Design review of an antibody Fv against an ArnR1-like winged helix domain

The starting design is an antibody Fv set against a helix and neighbouring strands of an ArnR1-like winged helix-turn-helix domain-containing protein from Spirosoma. All structures and binding effects here come from computation, not measurement.

Target: MIITFAQYCILTATYNGATASEVQCKTTLNPLMINFYLNELLKSGFVMIVEQKNTEPLRYEVSELGLIYIEDYERANPELVIRRATYEAGKQ

Starting design: VH: EVQLVESGGDLVKPGGSLKLSCAASGFTFSDSSMSWVRQTPDKRLEWVATITSLRGRTYYPDTVKGRFTISRDNAKNTLYLQMSSLKSEDTAMYYCTRRVIETDHQYRPMDYWGQGTSVTVSS VL: NIMMTQSPSSLAVSAGEKVTMNCKSSQSLVQGFYGNNQLAWYQQKPGQSPKLLIYWASTRESGVPDRFTGSGSGTDFTLTISSVQTEDLAVYYCHQSYNERHLTFGGGTKLEIK

Modelled complex:
Amino acid sequence: MIITFAQYCILTATYNGATASEVQCKTTLNPLMINFYLNELLKSGFVMIVEQKNTEPLRYEVSELGLIYIEDYERANPELVIRRATYEAGKQ
Amino acid sequence: EVQLVESGGDLVKPGGSLKLSCAASGFTFSDSSMSWVRQTPDKRLEWVATITSLRGRTYYPDTVKGRFTISRDNAKNTLYLQMSSLKSEDTAMYYCTRRVIETDHQYRPMDYWGQGTSVTVSS
Amino acid sequence: NIMMTQSPSSLAVSAGEKVTMNCKSSQSLVQGFYGNNQLAWYQQKPGQSPKLLIYWASTRESGVPDRFTGSGSGTDFTLTISSVQTEDLAVYYCHQSYNERHLTFGGGTKLEIK
């Protein structure tokens, strides 16, 4: 299975947890599609809901499965490698 | 052949601390998500901690959160569980378990369990 | 958090009889790209560690005899032993692994052989 660019953007936006509003801000994707994409990713097991208190907005976090698909996408598209991976290799 | 061997179980007083170890062999340890599952004297199974293979993310149920810390040393093929502020309800057999994501990139359940190490928390 | 309820808590049968035990989850366990149920069955014989029997609700783990059959989908799951053998004396647990944030087990079904 190969994820789309929109899915990739949303998964990376939820790396450390994000609400749908935060995903919208980070990805600049069509706001009407954000909740649809998040629901599909949730059903596929690529994101998880982080437990929340009472009426706070739902927060989404990429799952271990989602991280594998991010890695596969970046391997297939090496020009998209994100600065975060460079920092983990010890560069400042 | 997959092997998981737990050690470090002991009798401790309430409020005490204990560190469990699980030595792994027969598989690529760094590719597996690892968990601790305990079995209480009434034979109920309760998950207590997970550490993922990717990014080493950790998860705990509320019953142990803040008191238990799961960790791994991939170079030594060893999983750990640091337990503190122990309570009588923490008395159980503690099992080390593994889970792999196969080549089809799907979750599979814990497919191998060690023999367990016994922890007793008693005055 | 997903609650898992097993029934019955115990039963006793004669060798050769058919046994059915049930597991119910508080939410659907269907997830993933292939739509698998994230439901497993474990067998724990006296003095032993749990052993995986069935995963994805109905897929037998390697080496498990075909008298063990898992069925069900969504929230309702069944383990059936078509002709019970004396070595099947064990406690059977259902387990959900919907995602890595929280894992739960059913309370178990103890199977005794008369």
């Amino acid at each position: 299975m190969i994820i789309t660019f929109a899915q990739y953007c949303i998964l990376t936006a939820t790396y450390n947890g994000a609400t749908a509003s935060e995903v919208q801000c980070k990805t600049t994707l069509n706001p009407l599609m954000i909740n649809f994409y998040l629901n599909e990713l949730l059903k596929s097991g690529f994101v998880m809901i982080v437990e929340q208190k009472n009426t706070e907005p739902l927060r989404y976090e990429v799952s271990e499965l989602g991280l594998i698909y991010i890695e596969d996408y970046e391997r297939a598209n090496p020009e998209l490698v994100i600065r975060r991976a460079t920092y983990e290799a010890g560069k400042q | 052949e997959v092997q998981l061997v737990e050690s470090g179980g002991d009798l401790v007083k309430p409020g005490g601390s204990l560190k469990l170890s699980c030595a792994a062999s027969g598989f690529t340890f760094s590719d597996s998500s690892m968990s601790w599952v305990r079995q209480t004297p009434d034979k109920r199974l309760e998950w207590v901690a997970t550490i993922t293979s990717l990014r080493g993310r950790t998860y705990y149920p509320d019953t142990v959160k803040g008191r238990f810390t799961i960790s791994r040393d991939n170079a030594k093929n060893t999983l750990y569980l640091q337990m503190s502020s122990l309570k009588s309800e923490d008395t159980a057999m503690y099992y080390c378990t593994r889970r792999v994501i196969e080549t089809d990139h799907q979750y599979r359940p814990m497919d191998y369990w060690g023999q367990g190490t016994s922890v007793t928390v008693s005055s | 958090n997903i609650m898992m309820t097993q029934s019955p808590s115990s039963l006793a049968v004669s060798a050769g009889e058919k046994v059915t035990m049930n597991c119910k989850s508080s939410q659907s366990l269907v997830q993933g790209f292939y739509g698998n149920n994230q439901l497993a069955w474990y067998q724990q014989k006296p003095g032993q560690s749990p052993k995986l029997l069935i995963y994805w609700a109905s897929t037998r783990e390697s080496g498990v005899p075909d008298r063990f059959t898992g069925s069900g989908s969504g929230t309702d799951f069944t383990l059936t032993i078509s002709s019970v053998q004396t070595e099947d004396l064990a406690v059977y647990y259902c387990h959900q692994s919907y995602n890595e944030r929280h894992l739960t087990f059913g309370g178990g079904t103890k199977l005794e052989i008369k």

Numbering runs sequentially along each chain. Binder residues are marked heavy or light, and their partners belong to the target. Heavy CDR-H2 surrounds target Glu64 and reaches Tyr15, Glu61 and Leu67, while CDR-H3 follows the helix from Leu65 to Asp72. Light CDR-L1 meets the target around Lys43 and Gly45, and CDR-L3 covers the strand residues Met48 and Val50. Each mutant is compared with the reference, the best design so far.

1. Heavy His105Trp replaces a residue that packs against Ile68 and Tyr69 and hydrogen-bonds to Asp72, and light Asn99Thr changes one resting on Met48. The mutant is expected to reduce affinity. Tryptophan extends the packing to Met1 but loses the hydrogen bond, and threonine only grazes Met48. Extra bulk may be a poor trade for a polar bond.

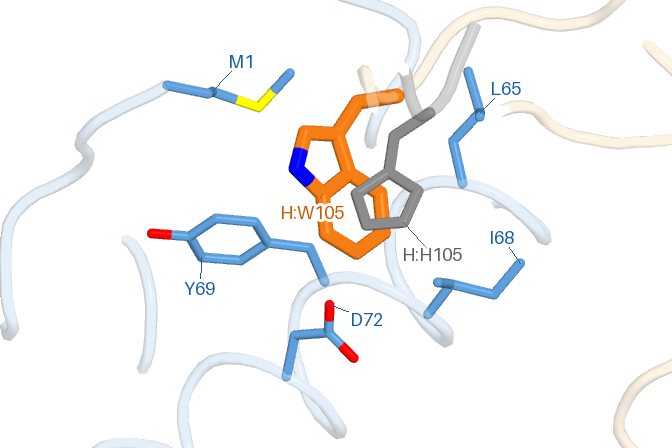
Heavy His105Trp near target Met1, Ile68, Tyr69 and Asp72, with the old side chain gray, the new one orange and the target blue. Throughout, dashed lines are the polar contacts of just the one model drawn; only those that persist from model to model count as bonds in the text.

2. Heavy His105Arg changes the same neighbour of Asp72, alongside light Arg101Ala, where arginine lies on Met48 and Val50 and forms a salt bridge with Glu61. The pair is predicted to stabilize the complex and becomes the reference. Heavy Arg105 keeps the helix packing and forms a salt bridge with Asp72. Light Ala101 gives up Glu61 but still covers Met48 and Val50, and heavy Tyr59 now packs against Met48 and Glu61. Better charge pairing and a roomier strand contact may both contribute.

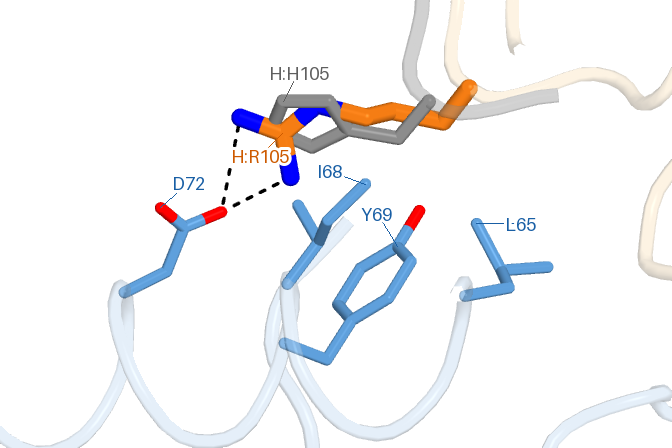
Heavy His105Arg beside target Ile68, Tyr69 and Asp72.

3. Heavy Tyr59Val comes with light Asn99Met and Glu100Met. The tyrosine touches Met48 and hydrogen-bonds to Glu61, the asparagine bonds to the Ile49 backbone, and the glutamate rests on Met48 and bonds to the Glu64 backbone. Together they are predicted to destabilize the complex severely. No reliable pose emerges, so the cause is uncertain, though all the replacements remove polar groups.

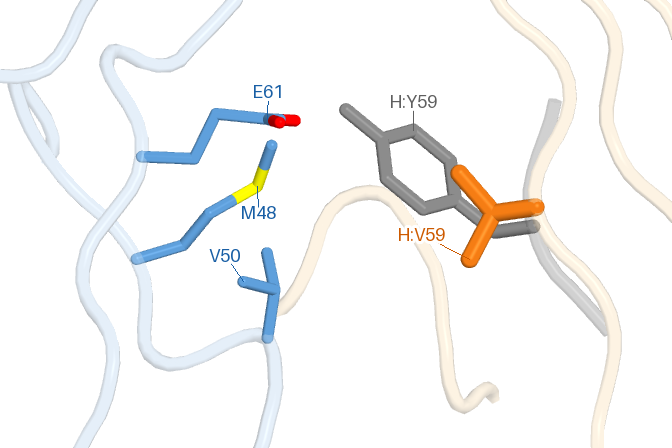
Heavy Tyr59Val overlaid on the reference pose, with target Met48, Val50 and Glu61.

4. Heavy Arg105His changes Asp72's salt-bridge partner, while light Glu100Thr and Ala101Ile alter residues lying on Met48. Affinity is expected to fall. Histidine keeps the helix packing without bonding to Asp72, and threonine loses the Glu64 backbone bond. Isoleucine covers the same residues as alanine, but heavy Tyr59 leaves Met48, suggesting crowding on top of the lost bonds.

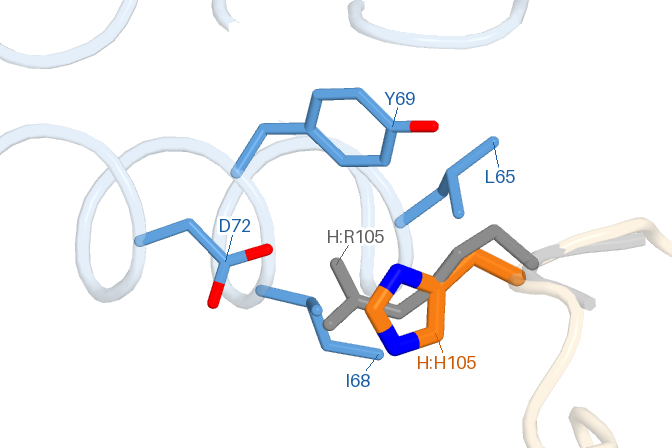
Heavy Arg105His beside target Ile68, Tyr69 and Asp72.

5. Light Gln31Arg replaces a residue that bonds to the Leu42 backbone and touches Gly45, and light Tyr98Trp one that skims Leu42 and Lys43. The mutant is predicted to destabilize the complex. Arginine adds a bond to the Val47 backbone and tryptophan packs against Leu42, although light Ala101 leaves Met48. These contacts, mostly gains, do not explain the result.

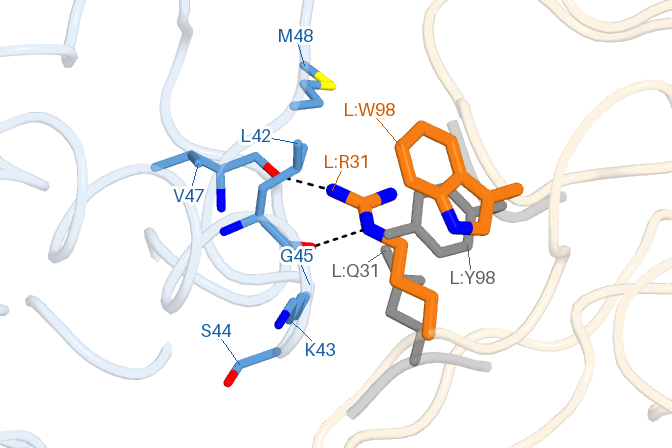
Light Gln31Arg and Tyr98Trp near target Leu42, Lys43, Gly45 and Val47.

6. Heavy Arg57Ser, Tyr59Asn and Tyr107Gln shorten an arginine paired with Glu61, a tyrosine contacting Met48 and Glu61, and a tyrosine bonded to Ser63 and the Leu65 backbone. This combination is expected to enhance affinity and is the new reference. Serine and asparagine make only faint contact, and glutamine keeps the Leu65 packing. Heavy Arg55 takes over the Glu61 salt bridge, so removing a competing arginine may help.

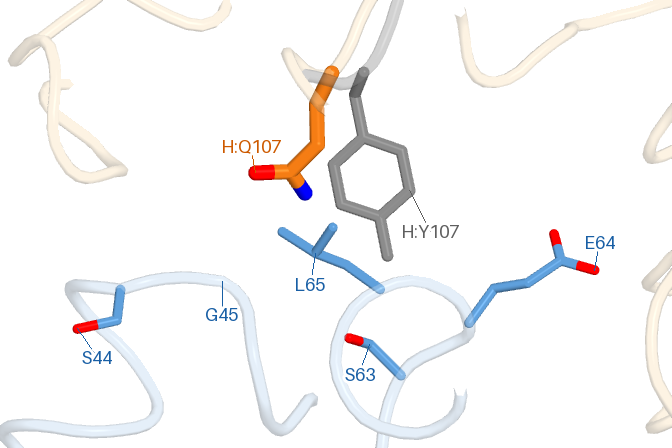
Heavy Tyr107Gln near target Ser63, Glu64 and Leu65.

7. Heavy Ile101Val trims a side chain lying against Glu64 and Ile68, while heavy Gly56Ser and light Gln38Arg change residues with no lasting target contact. A large reduction in affinity is expected. The pose shifts, valine scarcely reaches the helix, and heavy Arg55 loses its bonds to Tyr15 and Glu61. Thinner packing could be responsible, as could a CDR-H2 turn that needs glycine's flexibility.

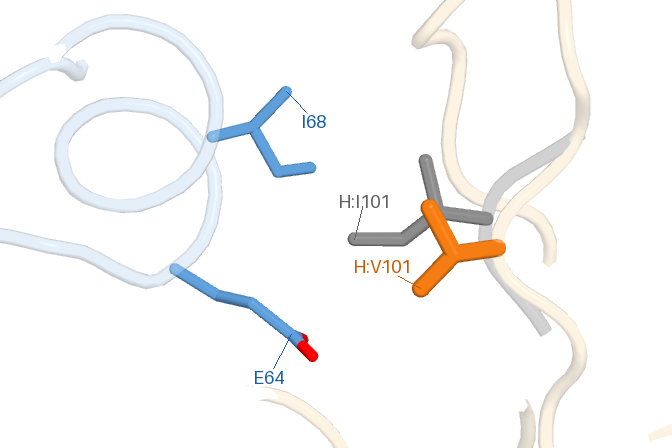
Heavy Ile101Val with target Glu64 and Ile68, the old binder overlaid on the new pose.

8. Heavy Leu54Lys, Ser57Tyr and Arg105Tyr replace a leucine packed against Glu64, Leu67 and Ile68, a serine grazing Glu61, and the arginine paired with Asp72. They are predicted to destabilize the complex strongly. Lysine pairs with Glu71 but leaves Glu64, heavy Tyr57 reaches Tyr15, Val62 and Leu67, and heavy Tyr105 holds Asp72 by a hydrogen bond. Heavy Arg55 loses its Tyr15 and Glu61 bonds, perhaps displaced by the neighbouring ring.

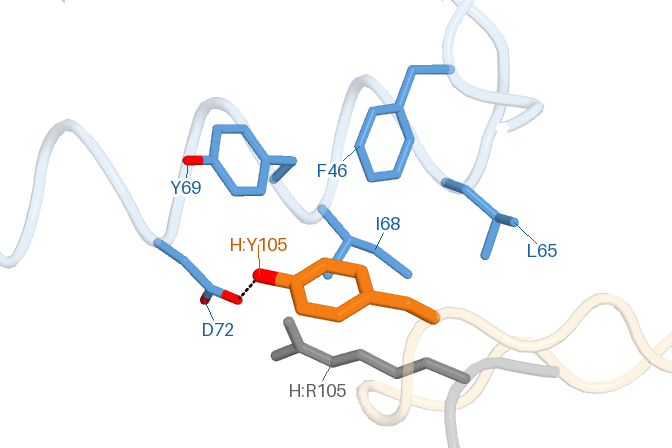
Heavy Arg105Tyr among target Phe46, Ile68, Tyr69 and Asp72.

9. Heavy Ser53Lys changes a residue that bonds to Glu64 through both backbone and hydroxyl. With it come heavy Asn59Phe, at a faint strand contact, and heavy Gln107Val, on Leu65. The mutant is expected to reduce affinity. Phenylalanine packs against Met48, Val50 and Glu61, but lysine keeps only the backbone bond and valine hardly meets Leu65. Heavy Ser33 and Arg99 also release Glu64, while heavy Thr52 gains a bond to it. The losses apparently outweigh the ring's packing.

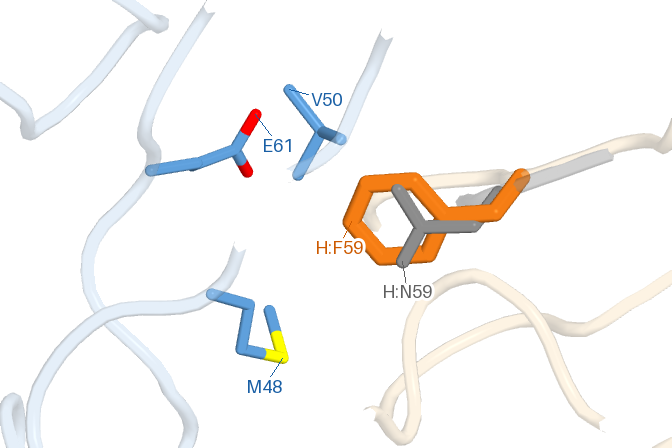
Heavy Asn59Phe over target Met48, Val50 and Glu61.

10. Heavy Ser33Thr, Arg55Asp and Arg105Asn alter the residues bonded to Glu64, Glu61 and Asp72, respectively. The complex is predicted to be greatly destabilized. No dependable pose is found. Removing both arginines and adding a carboxylate probably suits this acidic surface poorly.

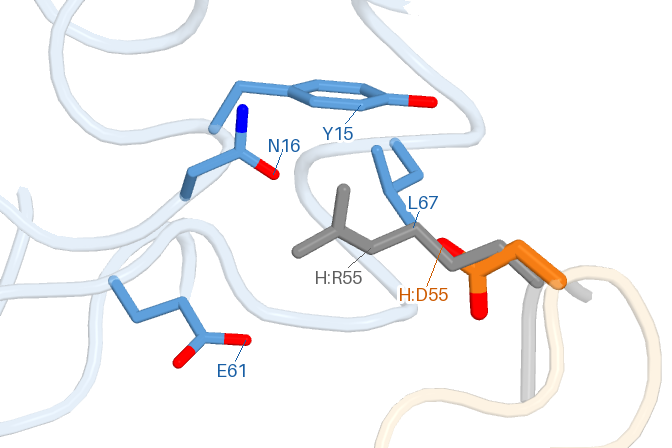
Heavy Arg55Asp overlaid on the reference pose, with target Tyr15, Glu61 and Leu67.

11. Heavy Thr52Ser changes a residue against Glu64, heavy Arg55His one spanning Tyr15, Glu61 and Leu67, and light Ala101Asn one on Met48 and Val50. Affinity is expected to drop sharply. The binder again has no well-defined placement. Histidine probably lacks arginine's reach and charge, and asparagine may be too polar for its patch.

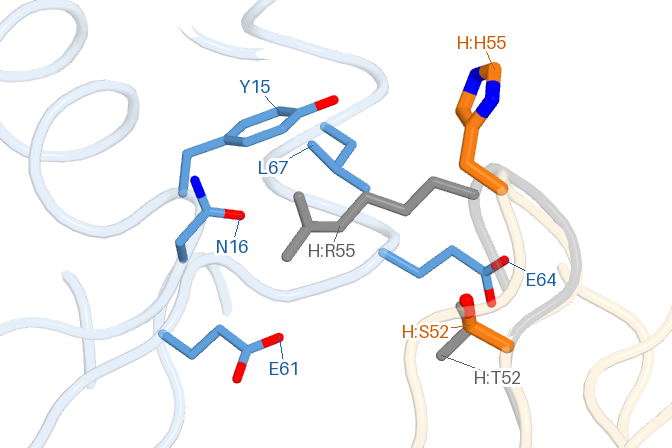
Heavy Arg55His and Thr52Ser overlaid on the reference pose, with target Tyr15, Glu61, Glu64 and Leu67.

12. Heavy Ser53Thr and Leu54Phe enlarge residues bonded to Glu64, and light Gln31Tyr replaces the partner of the Leu42 backbone. The mutant is predicted to destabilize the complex markedly. The pose moves, with both heavy residues leaving Glu64 and heavy Arg55 losing its Tyr15 and Glu61 bonds. Phenylalanine reaches Ile70 and Glu71, and tyrosine bonds to the Gly45 and Val47 backbones. The fit around Glu64 seems too tight for added bulk.

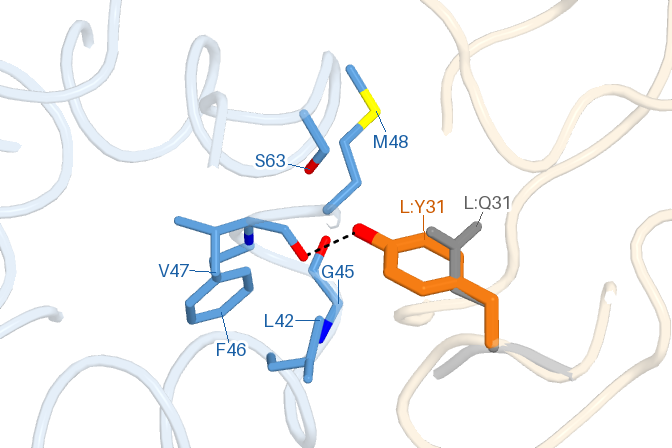
Light Gln31Tyr near target Leu42, Gly45, Val47 and Met48, the old binder overlaid on the new pose.

13. Heavy Asn59Tyr changes a residue that only brushes Met48, Val50 and Glu61, while heavy Gln106Asn and light Gln38Arg have no persistent target contact to lose. The set is expected to enhance affinity and becomes the reference. Tyrosine packs across those strand residues and hydrogen-bonds to Glu61, which phenylalanine cannot do. Heavy Arg105 also reaches Leu65, although heavy Ser33 and Arg99 release Glu64. The restored tyrosine is the likeliest contributor, but it is not tested alone.

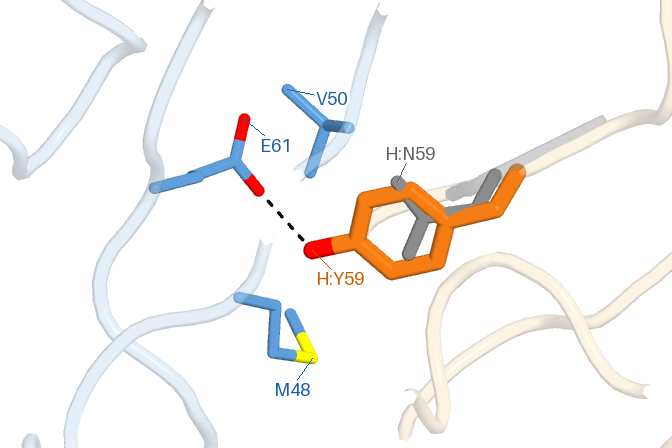
Heavy Asn59Tyr over target Met48, Val50 and Glu61.

14. Light Gly32His, Tyr98Arg and Ala101Gly replace a glycine bonded backbone to backbone with Lys43, a tyrosine skimming Leu42 and Lys43, and the alanine on Met48 and Val50. Severe destabilization of the complex is predicted. With no trustworthy pose, the loss of alanine's methyl group and a disturbed CDR-L1 remain only possible causes.

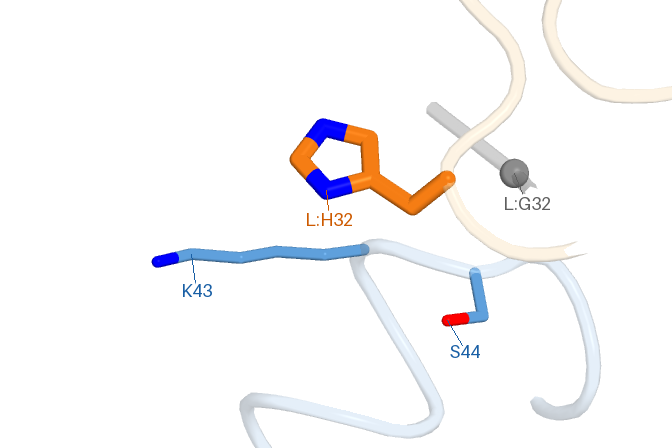
Light Gly32His beside target Lys43 and Ser44.

15. Heavy Ile101Lys changes a residue packed against Glu64, while light Gly32Tyr and Tyr98Arg revisit the contacts around Lys43. They are expected to reduce affinity greatly. Lysine finds no stable partner, and heavy Gln107 leaves Leu65. Tyrosine keeps the Lys43 bond and arginine bonds to the Leu42 and Lys43 backbones, but light Gln31 shifts from Leu42 to Ser44. Lost helix packing and a rearranged light loop plausibly share the cost.

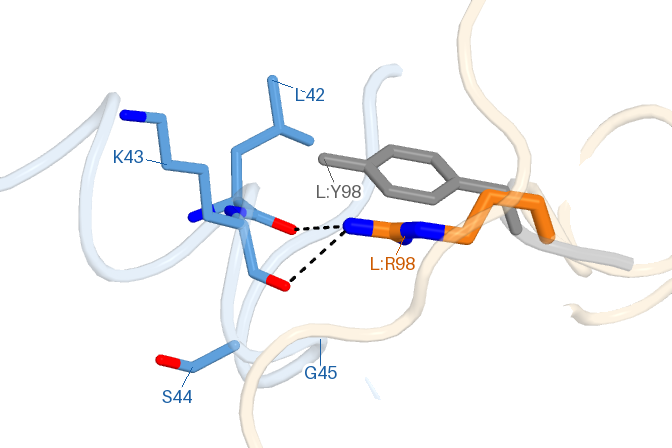
Light Tyr98Arg near target Leu42, Lys43, Ser44 and Gly45.

The best design is mutant 13, which has a confidently modelled interface and is predicted to bind far better than the start. It carries heavy Arg57Ser, His105Arg, Gln106Asn and Tyr107Gln, with light Gln38Arg and Arg101Ala.

Final design: VH: EVQLVESGGDLVKPGGSLKLSCAASGFTFSDSSMSWVRQTPDKRLEWVATITSLRGSTYYPDTVKGRFTISRDNAKNTLYLQMSSLKSEDTAMYYCTRRVIETDRNQRPMDYWGQGTSVTVSS VL: NIMMTQSPSSLAVSAGEKVTMNCKSSQSLVQGFYGNNRLAWYQQKPGQSPKLLIYWASTRESGVPDRFTGSGSGTDFTLTISSVQTEDLAVYYCHQSYNEAHLTFGGGTKLEIK

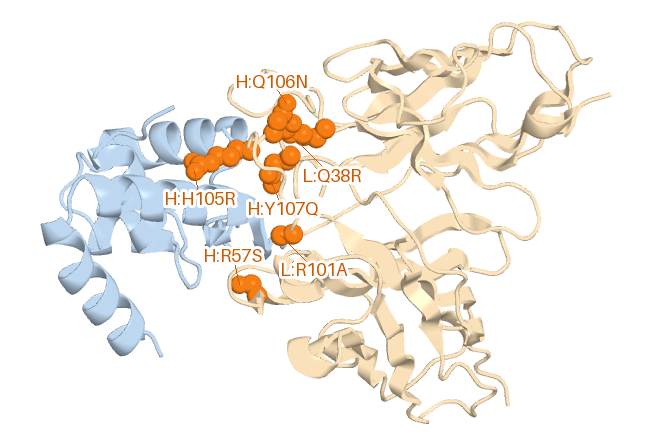
The final complex, with the target pale blue, the binder pale orange and side chains that differ from the start as orange spheres.

The predictions favor a binder that meets this target's acidic residues precisely, although mutations always come in groups and individual roles are inferred. Target Glu64 suits a snug CDR-H2, with heavy Thr52, a small hydroxyl at Ser53 and aliphatic Leu54, backed by heavy Ile101 from CDR-H3. Glu61 suits heavy Arg55 and the hydroxyl of heavy Tyr59, with a small residue at heavy 57. Asp72 suits heavy Arg105, whose long side chain also lies along the helix.

The nonpolar Met48 and Val50 patch is best covered by the heavy Tyr59 ring and a compact light Ala101, while light Gln31, Gly32 and Asn99 hold the exposed target backbone. The predictions argue against replacing heavy Arg55, Ile101 or Arg105, enlarging heavy 53 or 54, and adding bulk near Lys43 merely to gain contacts.